Student: The target is a DUF2147 domain-containing protein from Acinetobacter, possibly just one domain of it: MNNYVKIAVANLLFGLSIQNSFAQDIVGIWQSIDDKTNAPKALIEIKKDASGEYSGTIIKVTPSAGYKPQELCTKCTGSLKNKPILGMTIFSKVKEVKPNQFGNGYIVDPLSGKYYKINIKLSSNGNNIRVHGYIGIQAIGRTQTWVREK

The starting design is a 72-residue minibinder: MSVREQLRAAKEEMERLLKKAEEALGKDDPAVALMRQLLEEHIELFEKGKDPAKQFALAEEVLEVFREIMAQ

Folding the sequences together gives this model.
Amino acid sequence: MNNYVKIAVANLLFGLSIQNSFAQDIVGIWQSIDDKTNAPKALIEIKKDASGEYSGTIIKVTPSAGYKPQELCTKCTGSLKNKPILGMTIFSKVKEVKPNQFGNGYIVDPLSGKYYKINIKLSSNGNNIRVHGYIGIQAIGRTQTWVREK
Amino acid sequence: MSVREQLRAAKEEMERLLKKAEEALGKDDPAVALMRQLLEEHIELFEKGKDPAKQFALAEEVLEVFREIMAQ
């Protein structure tokens, strides 16, 4: 048996394993865009834990023209009341429910302190997510587009 | 049963489910926070007493959200 043939087979199998793991993911740093002004608002870092669940944390808050960002979640309740908005985990325990669709979690709006159910759709090129916050049968809610920063 | 009696029954069921969710998930869980928020909004609307048929339709949607949370 030729040793070069054994090496080539092992490399092929390793390459196939890499191909099986290249599905697009929402992990990364995302620029939130104000849906009324189209101006940048914040950077959110999305991470995936060992159990396959996603969380989003505000890592930067961007001032807009004529608007000074709020520093504390004064309208939040419970353990989030009066906590800094910078560094806040605004959603957690989000799961992939279909290819490129993520849900089964909850998001808090740090300006209103209100909670919503969350649904996230990843674009086919992997560079945009549509973040939909809603209550009830998804008929009432707000949708934002976040653009991949990294 | 009158619409106001139905709204009171909806409030009582929301309270029961919220207590169960707090015991199972903890008071700081975001699902529990959403449930508490929705119950507080229901109570405010009930005290205002305006448009009880619309409020009952909203209460039914809220109870469905509560049941979905409890089924998870």

Where do they meet?

Tutor: The binder's second helix lies against the target's Tyr106, Lys114 and Tyr115, all in strands, and Ile135 in a loop. Its third helix also reaches Tyr106. Salt bridges join the binder's Asp29, Glu41 and Glu68 to the target's Lys93, Lys114 and Lys117, respectively. All structures and binding effects here are predicted, not measured. Each trial is compared with the parent sequence, the best design so far.

Student: Suppose someone swaps in Ala31Thr. Is that an upgrade for binding?

Tutor: No, a large predicted downgrade. Ala31, in the second helix, sits against the target's Tyr106, and with threonine the binder has no reliable placement. That spot probably has little room for a larger, branched side chain.

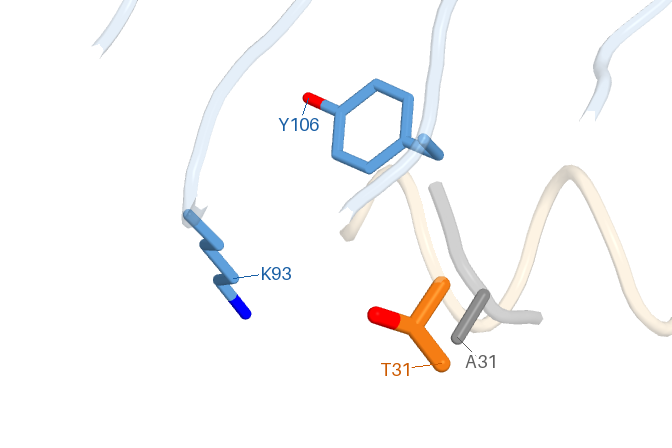
Ala31Thr near the target's Lys93 and Tyr106, with the old side chain gray, the new one orange and target residues blue. The close-ups each come from a single predicted structure, whose polar contacts are dashed; the description keeps to bonds found in a majority of the models.

Student: Is binding worse or better with Ile69Phe?

Tutor: Worse, by prediction. Ile69 is the third helix's contact with the target's Tyr106, and the variant's position is uncertain. A rigid aromatic ring may not fit where isoleucine does.

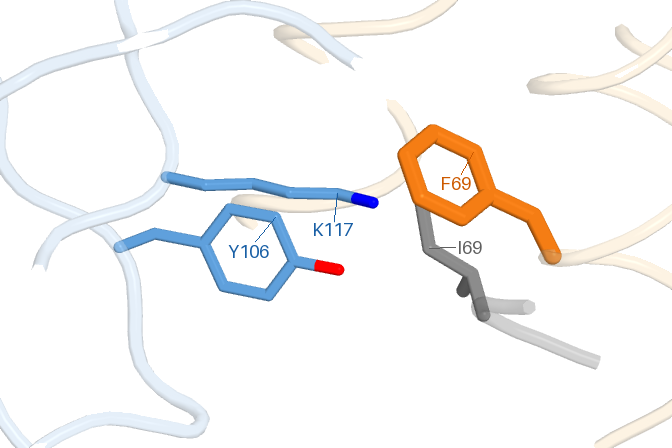
Ile69Phe with the target's Tyr106 and Lys117.

Student: Is my colleague right that Lys20Glu/Ala24Lys/Lys50Glu binds more poorly than the parent sequence?

Tutor: No, predicted binding is comparable. These positions, in the first helix and a loop, make no lasting target contact before or after, which probably explains why their charges can change. The parent sequence stays.

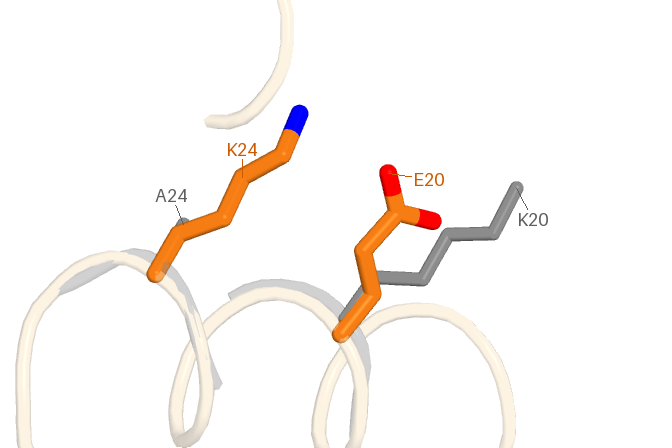
Lys20Glu and Ala24Lys, with no target residue near enough to draw.

Student: What verdict would you give Asp28Glu/Leu34Ile/Ile69Tyr?

Tutor: Very unfavourable; predicted binding drops sharply, and no dependable complex emerges. In the parent sequence, Asp28 grazes the target's Gly78 and Ser79, Leu34 rests against Tyr106 and Tyr115, and Ile69 meets Tyr106. Another ring at 69 may repeat phenylalanine's problem, but any of the mutations could contribute.

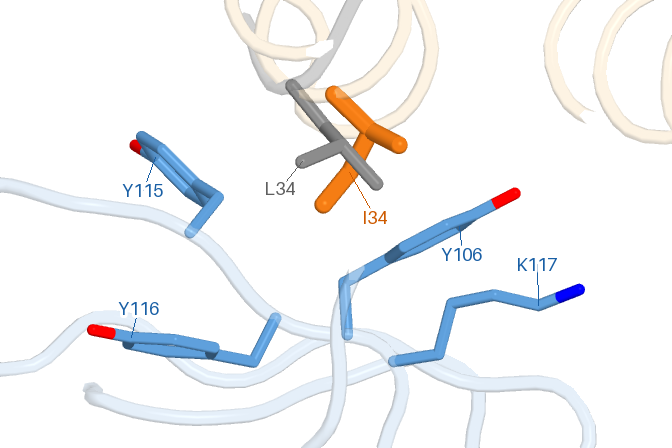
Leu34Ile with the target's Tyr106, Tyr115, Tyr116 and Lys117.

Student: Does Ala31Val/Ala33Gly/Leu38Ile weaken or strengthen the association?

Tutor: It is predicted to weaken it greatly, leaving the binding mode unresolved. The original residues, all in the second helix, touch the target's Tyr106, Tyr115 and Ile135, respectively. Valine branches as threonine does, and glycine tends to loosen helices, but the causes can't be separated.

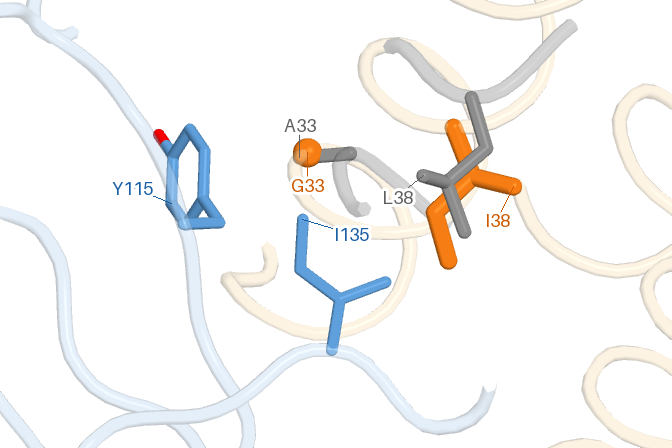
Leu38Ile and Ala33Gly with the target's Tyr115 and Ile135.

Student: Would swapping in Gln37Trp be an upgrade?

Tutor: No, a predicted downgrade. Gln37 lies along the target's Lys114 and hydrogen-bonds to the backbone of Tyr115. Tryptophan touches Lys114 and Ile135 but loses that bond. The binder gains contacts with the target's Gly78, Ile137 and Gln138, yet its Asp29 and Glu41 lose their salt bridges and Leu34 leaves Tyr115. The bulky ring seems to shift the whole binder.

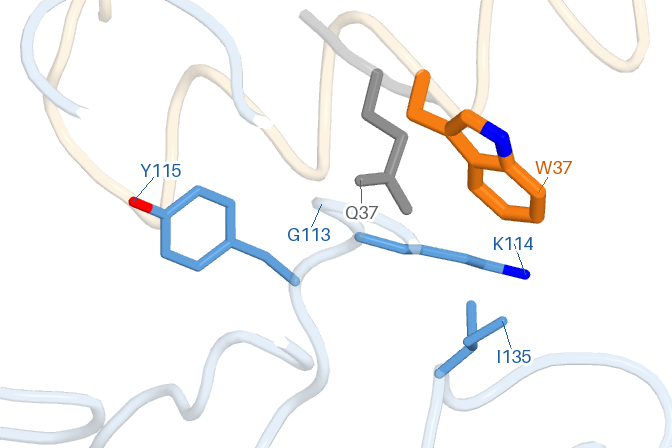
Gln37Trp with the target's Gly113, Lys114, Tyr115 and Ile135.

Student: Is binding worse or better with Pro30Ala/Glu41Lys/Val65Arg?

Tutor: Far worse in the prediction, with no trustworthy arrangement on the target. Pro30 originally touches the target's Tyr106 and Tyr115, Glu41 pairs with Lys114, and Val65 brushes Lys117 and Gly136. New positive charges near those lysines could be repelled, and alanine offers less surface, though no mutation is isolated.

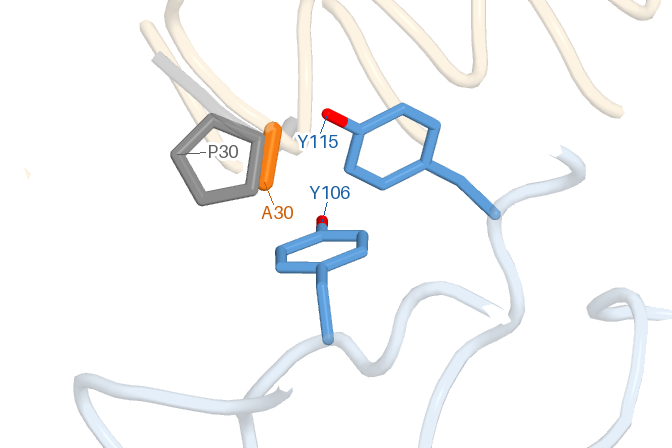
Pro30Ala with the target's Tyr106 and Tyr115.

Student: My colleague thinks Asp28Ile binds more poorly than the parent sequence. Is that true?

Tutor: Yes, much more poorly by prediction, and its placement becomes doubtful. Asp28 only skims the target's Gly78 and Ser79, so contacts don't explain the size of the loss. Perhaps this binder loop needs a short polar residue to keep its shape.

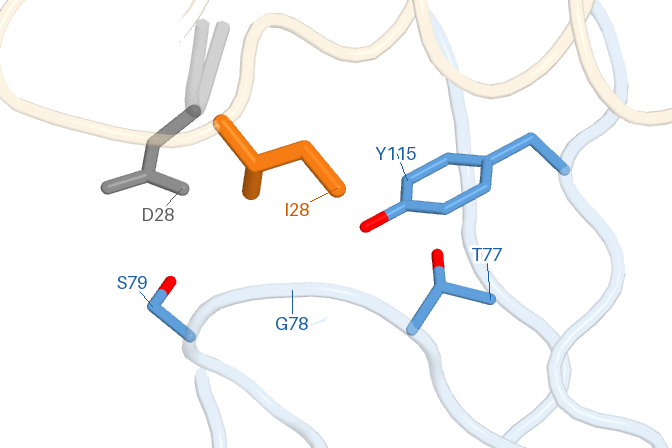
Asp28Ile with the target's Thr77, Gly78, Ser79 and Tyr115.

Student: What is the verdict on Asp29Trp/Ala31Tyr/Glu41Gln?

Tutor: Strongly unfavourable; expected binding plunges, and the binder finds no settled position. The mutations remove the charges that pair with the target's Lys93 and Lys114, and put a large ring at 31 beside Tyr106. Crowding there would fit the earlier trials, but the blame may be shared.

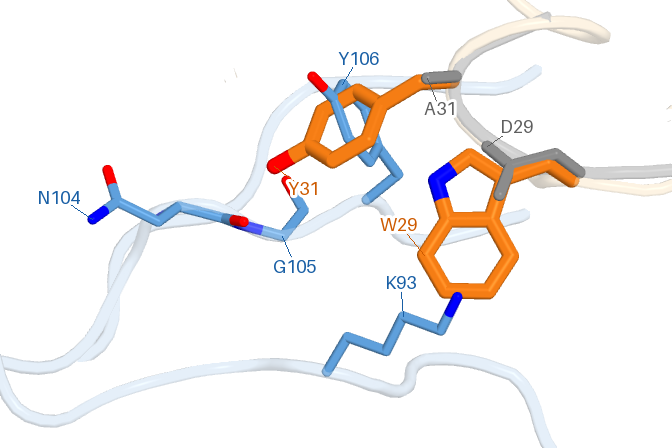
Ala31Tyr and Asp29Trp, overlaid on the parent sequence's pose, with the target's Lys93, Asn104, Gly105 and Tyr106.

Student: Does Leu34Gln/Gln37Met weaken or strengthen the association?

Tutor: It weakens it severely in the model, which gives no convincing complex. A polar amide replaces the leucine against the target's Tyr106 and Tyr115, while methionine lacks the amide that can bond to Tyr115's backbone. The chemistry is plausibly mismatched at both positions.

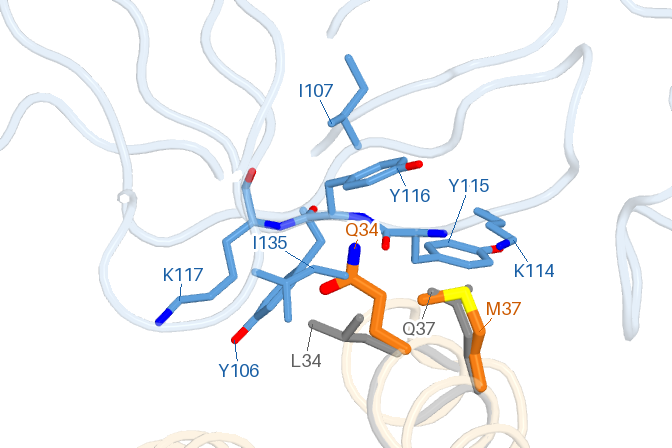
Leu34Gln and Gln37Met, overlaid on the parent sequence's pose, with target residues including Tyr106, Lys114 and Tyr115.

Student: Suppose we swap in Lys48Ala. An upgrade?

Tutor: No, more of a wash in the prediction. Neither residue at this second-helix position keeps contact with the target. The binder's Asp28 gains a hydrogen bond to the backbone of the target's Ser79, without apparent benefit. We still have the starting design as the parent sequence.

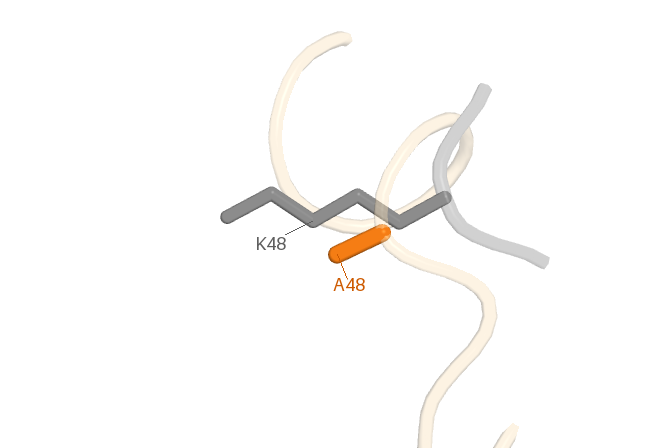
Lys48Ala, with no target residue close enough to show.

Student: Is binding worse or better with Glu61Lys?

Tutor: Better, as predicted. Glu61, in the third helix, has no steady partner, whereas lysine leans against the target's Ile137. Its long hydrocarbon stem probably covers that nonpolar loop residue while the charge stays in water. This variant becomes the parent sequence.

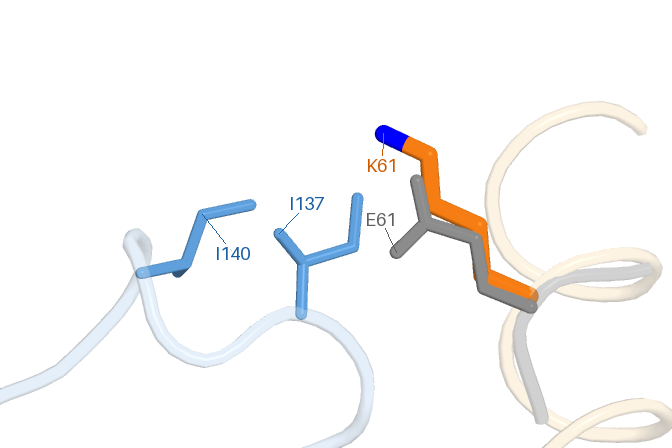
Glu61Lys with the target's Ile137 and Ile140.

Student: Is it true, as my colleague thinks, that Pro30Met binds more poorly than the parent sequence?

Tutor: No, it is predicted to bind more strongly. Methionine keeps proline's contacts with the target's Tyr106 and Tyr115 and extends to Ile90 and Phe91. A long, flexible, nonpolar side chain appears to fill this hydrophobic patch more completely. The mutation is carried forward.

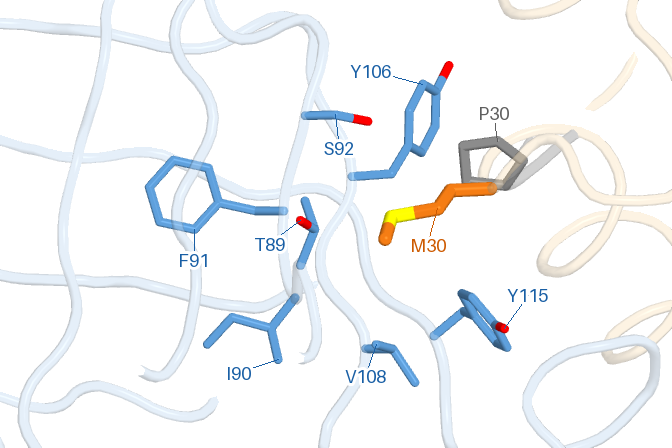
Pro30Met with target residues including Ile90, Phe91, Tyr106 and Tyr115.

Student: What verdict would you give Asp29Tyr/Glu68Arg?

Tutor: Unfavourable; computed binding goes down. Tyr29 still touches the target's Lys93 but can't form aspartate's salt bridge, and Arg68 gives up glutamate's pairing with Lys117 without finding another partner. Those lysines seem to favor acidic neighbours, though we can't say which loss matters more.

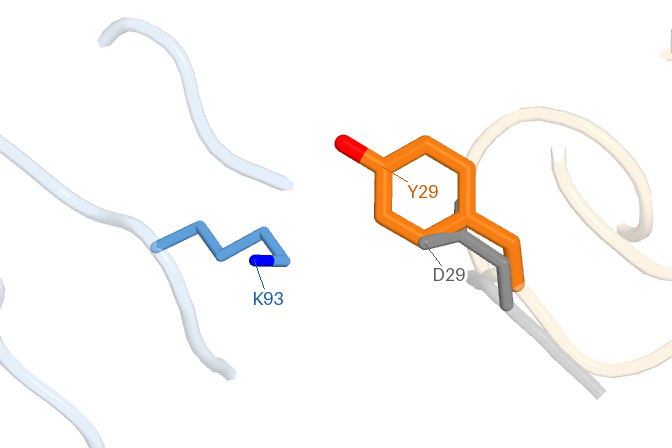
Asp29Tyr with the target's Lys93.

Student: Does Glu41Asp/Leu45Ala/Val65Ile weaken or strengthen the association?

Tutor: It strengthens it, in the prediction. Val65, in the third helix, only grazes the target's Lys117 and Ile135, while isoleucine nestles against Ile135 and Ile137. The shorter Asp41 loses the salt bridge to Lys114, and position 45 makes no steady contact either way. The added nonpolar contact is the likeliest cause, although it isn't tested alone. All three mutations join the parent sequence.

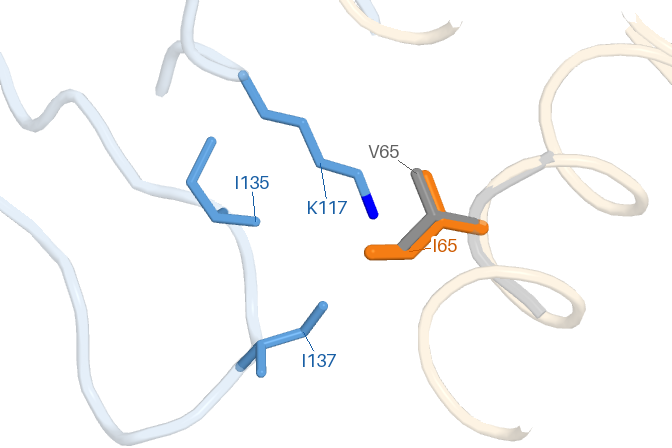
Val65Ile with the target's Lys117, Ile135 and Ile137.

Student: Would swapping in Ala33Met/Leu58Ile be an upgrade?

Tutor: Yes, a predicted upgrade. Met33 keeps alanine's contact with the target's Tyr115 and reaches Thr77. In the third helix, Ile58 keeps leucine's contact with the target's Gln138 and adds Ile137. Either or both may help by burying more surface, and both are kept.

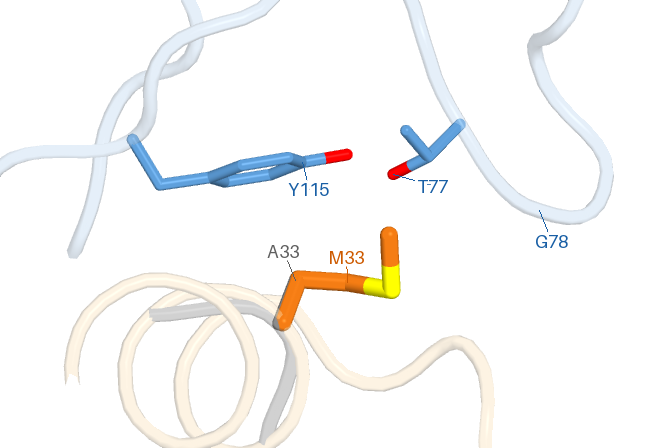
Ala33Met with the target's Thr77, Gly78 and Tyr115.

Student: Which design is best overall?

Tutor: That last one, with a confidently modelled interface and far better predicted binding than the start. It carries Pro30Met/Ala33Met/Glu41Asp/Leu45Ala/Leu58Ile/Glu61Lys/Val65Ile: MSVREQLRAAKEEMERLLKKAEEALGKDDMAVMLMRQLLEDHIEAFEKGKDPAKQFAIAEKVLEIFREIMAQ

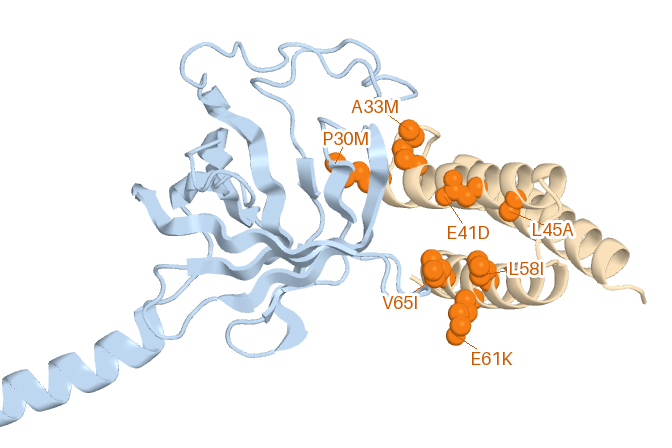
The final complex, with the target pale blue, the binder pale orange and side chains that differ from the start as orange spheres.

Student: So what does this target want from a binder?

Tutor: The predictions favor close nonpolar cover of two patches. Around the target's Tyr106 and Tyr115, they favor a small alanine at binder position 31, aliphatic Leu34 and Ile69, and long methionines at 30 and 33 that reach neighbouring residues. On the target loop bearing Ile135, Ile137 and Gln138, they favor Ile58, Ile65 and the stem of Lys61. The evidence for 33, 34, 58 and 65 comes only from combined mutations.

Among the binder's polar residues, they favor Gln37 for its bond to the backbone of Tyr115, Asp28, which now hydrogen-bonds to Ser79, and acidic residues at 29 and 68 facing Lys93 and Lys117. The salt bridge from 41 appears dispensable.

They disfavor anything larger than alanine at 31, aromatic rings at 37 or 69, isoleucine at 28 and, less certainly, a polar residue at 34 or arginine at 65 or 68 near the target's Lys117.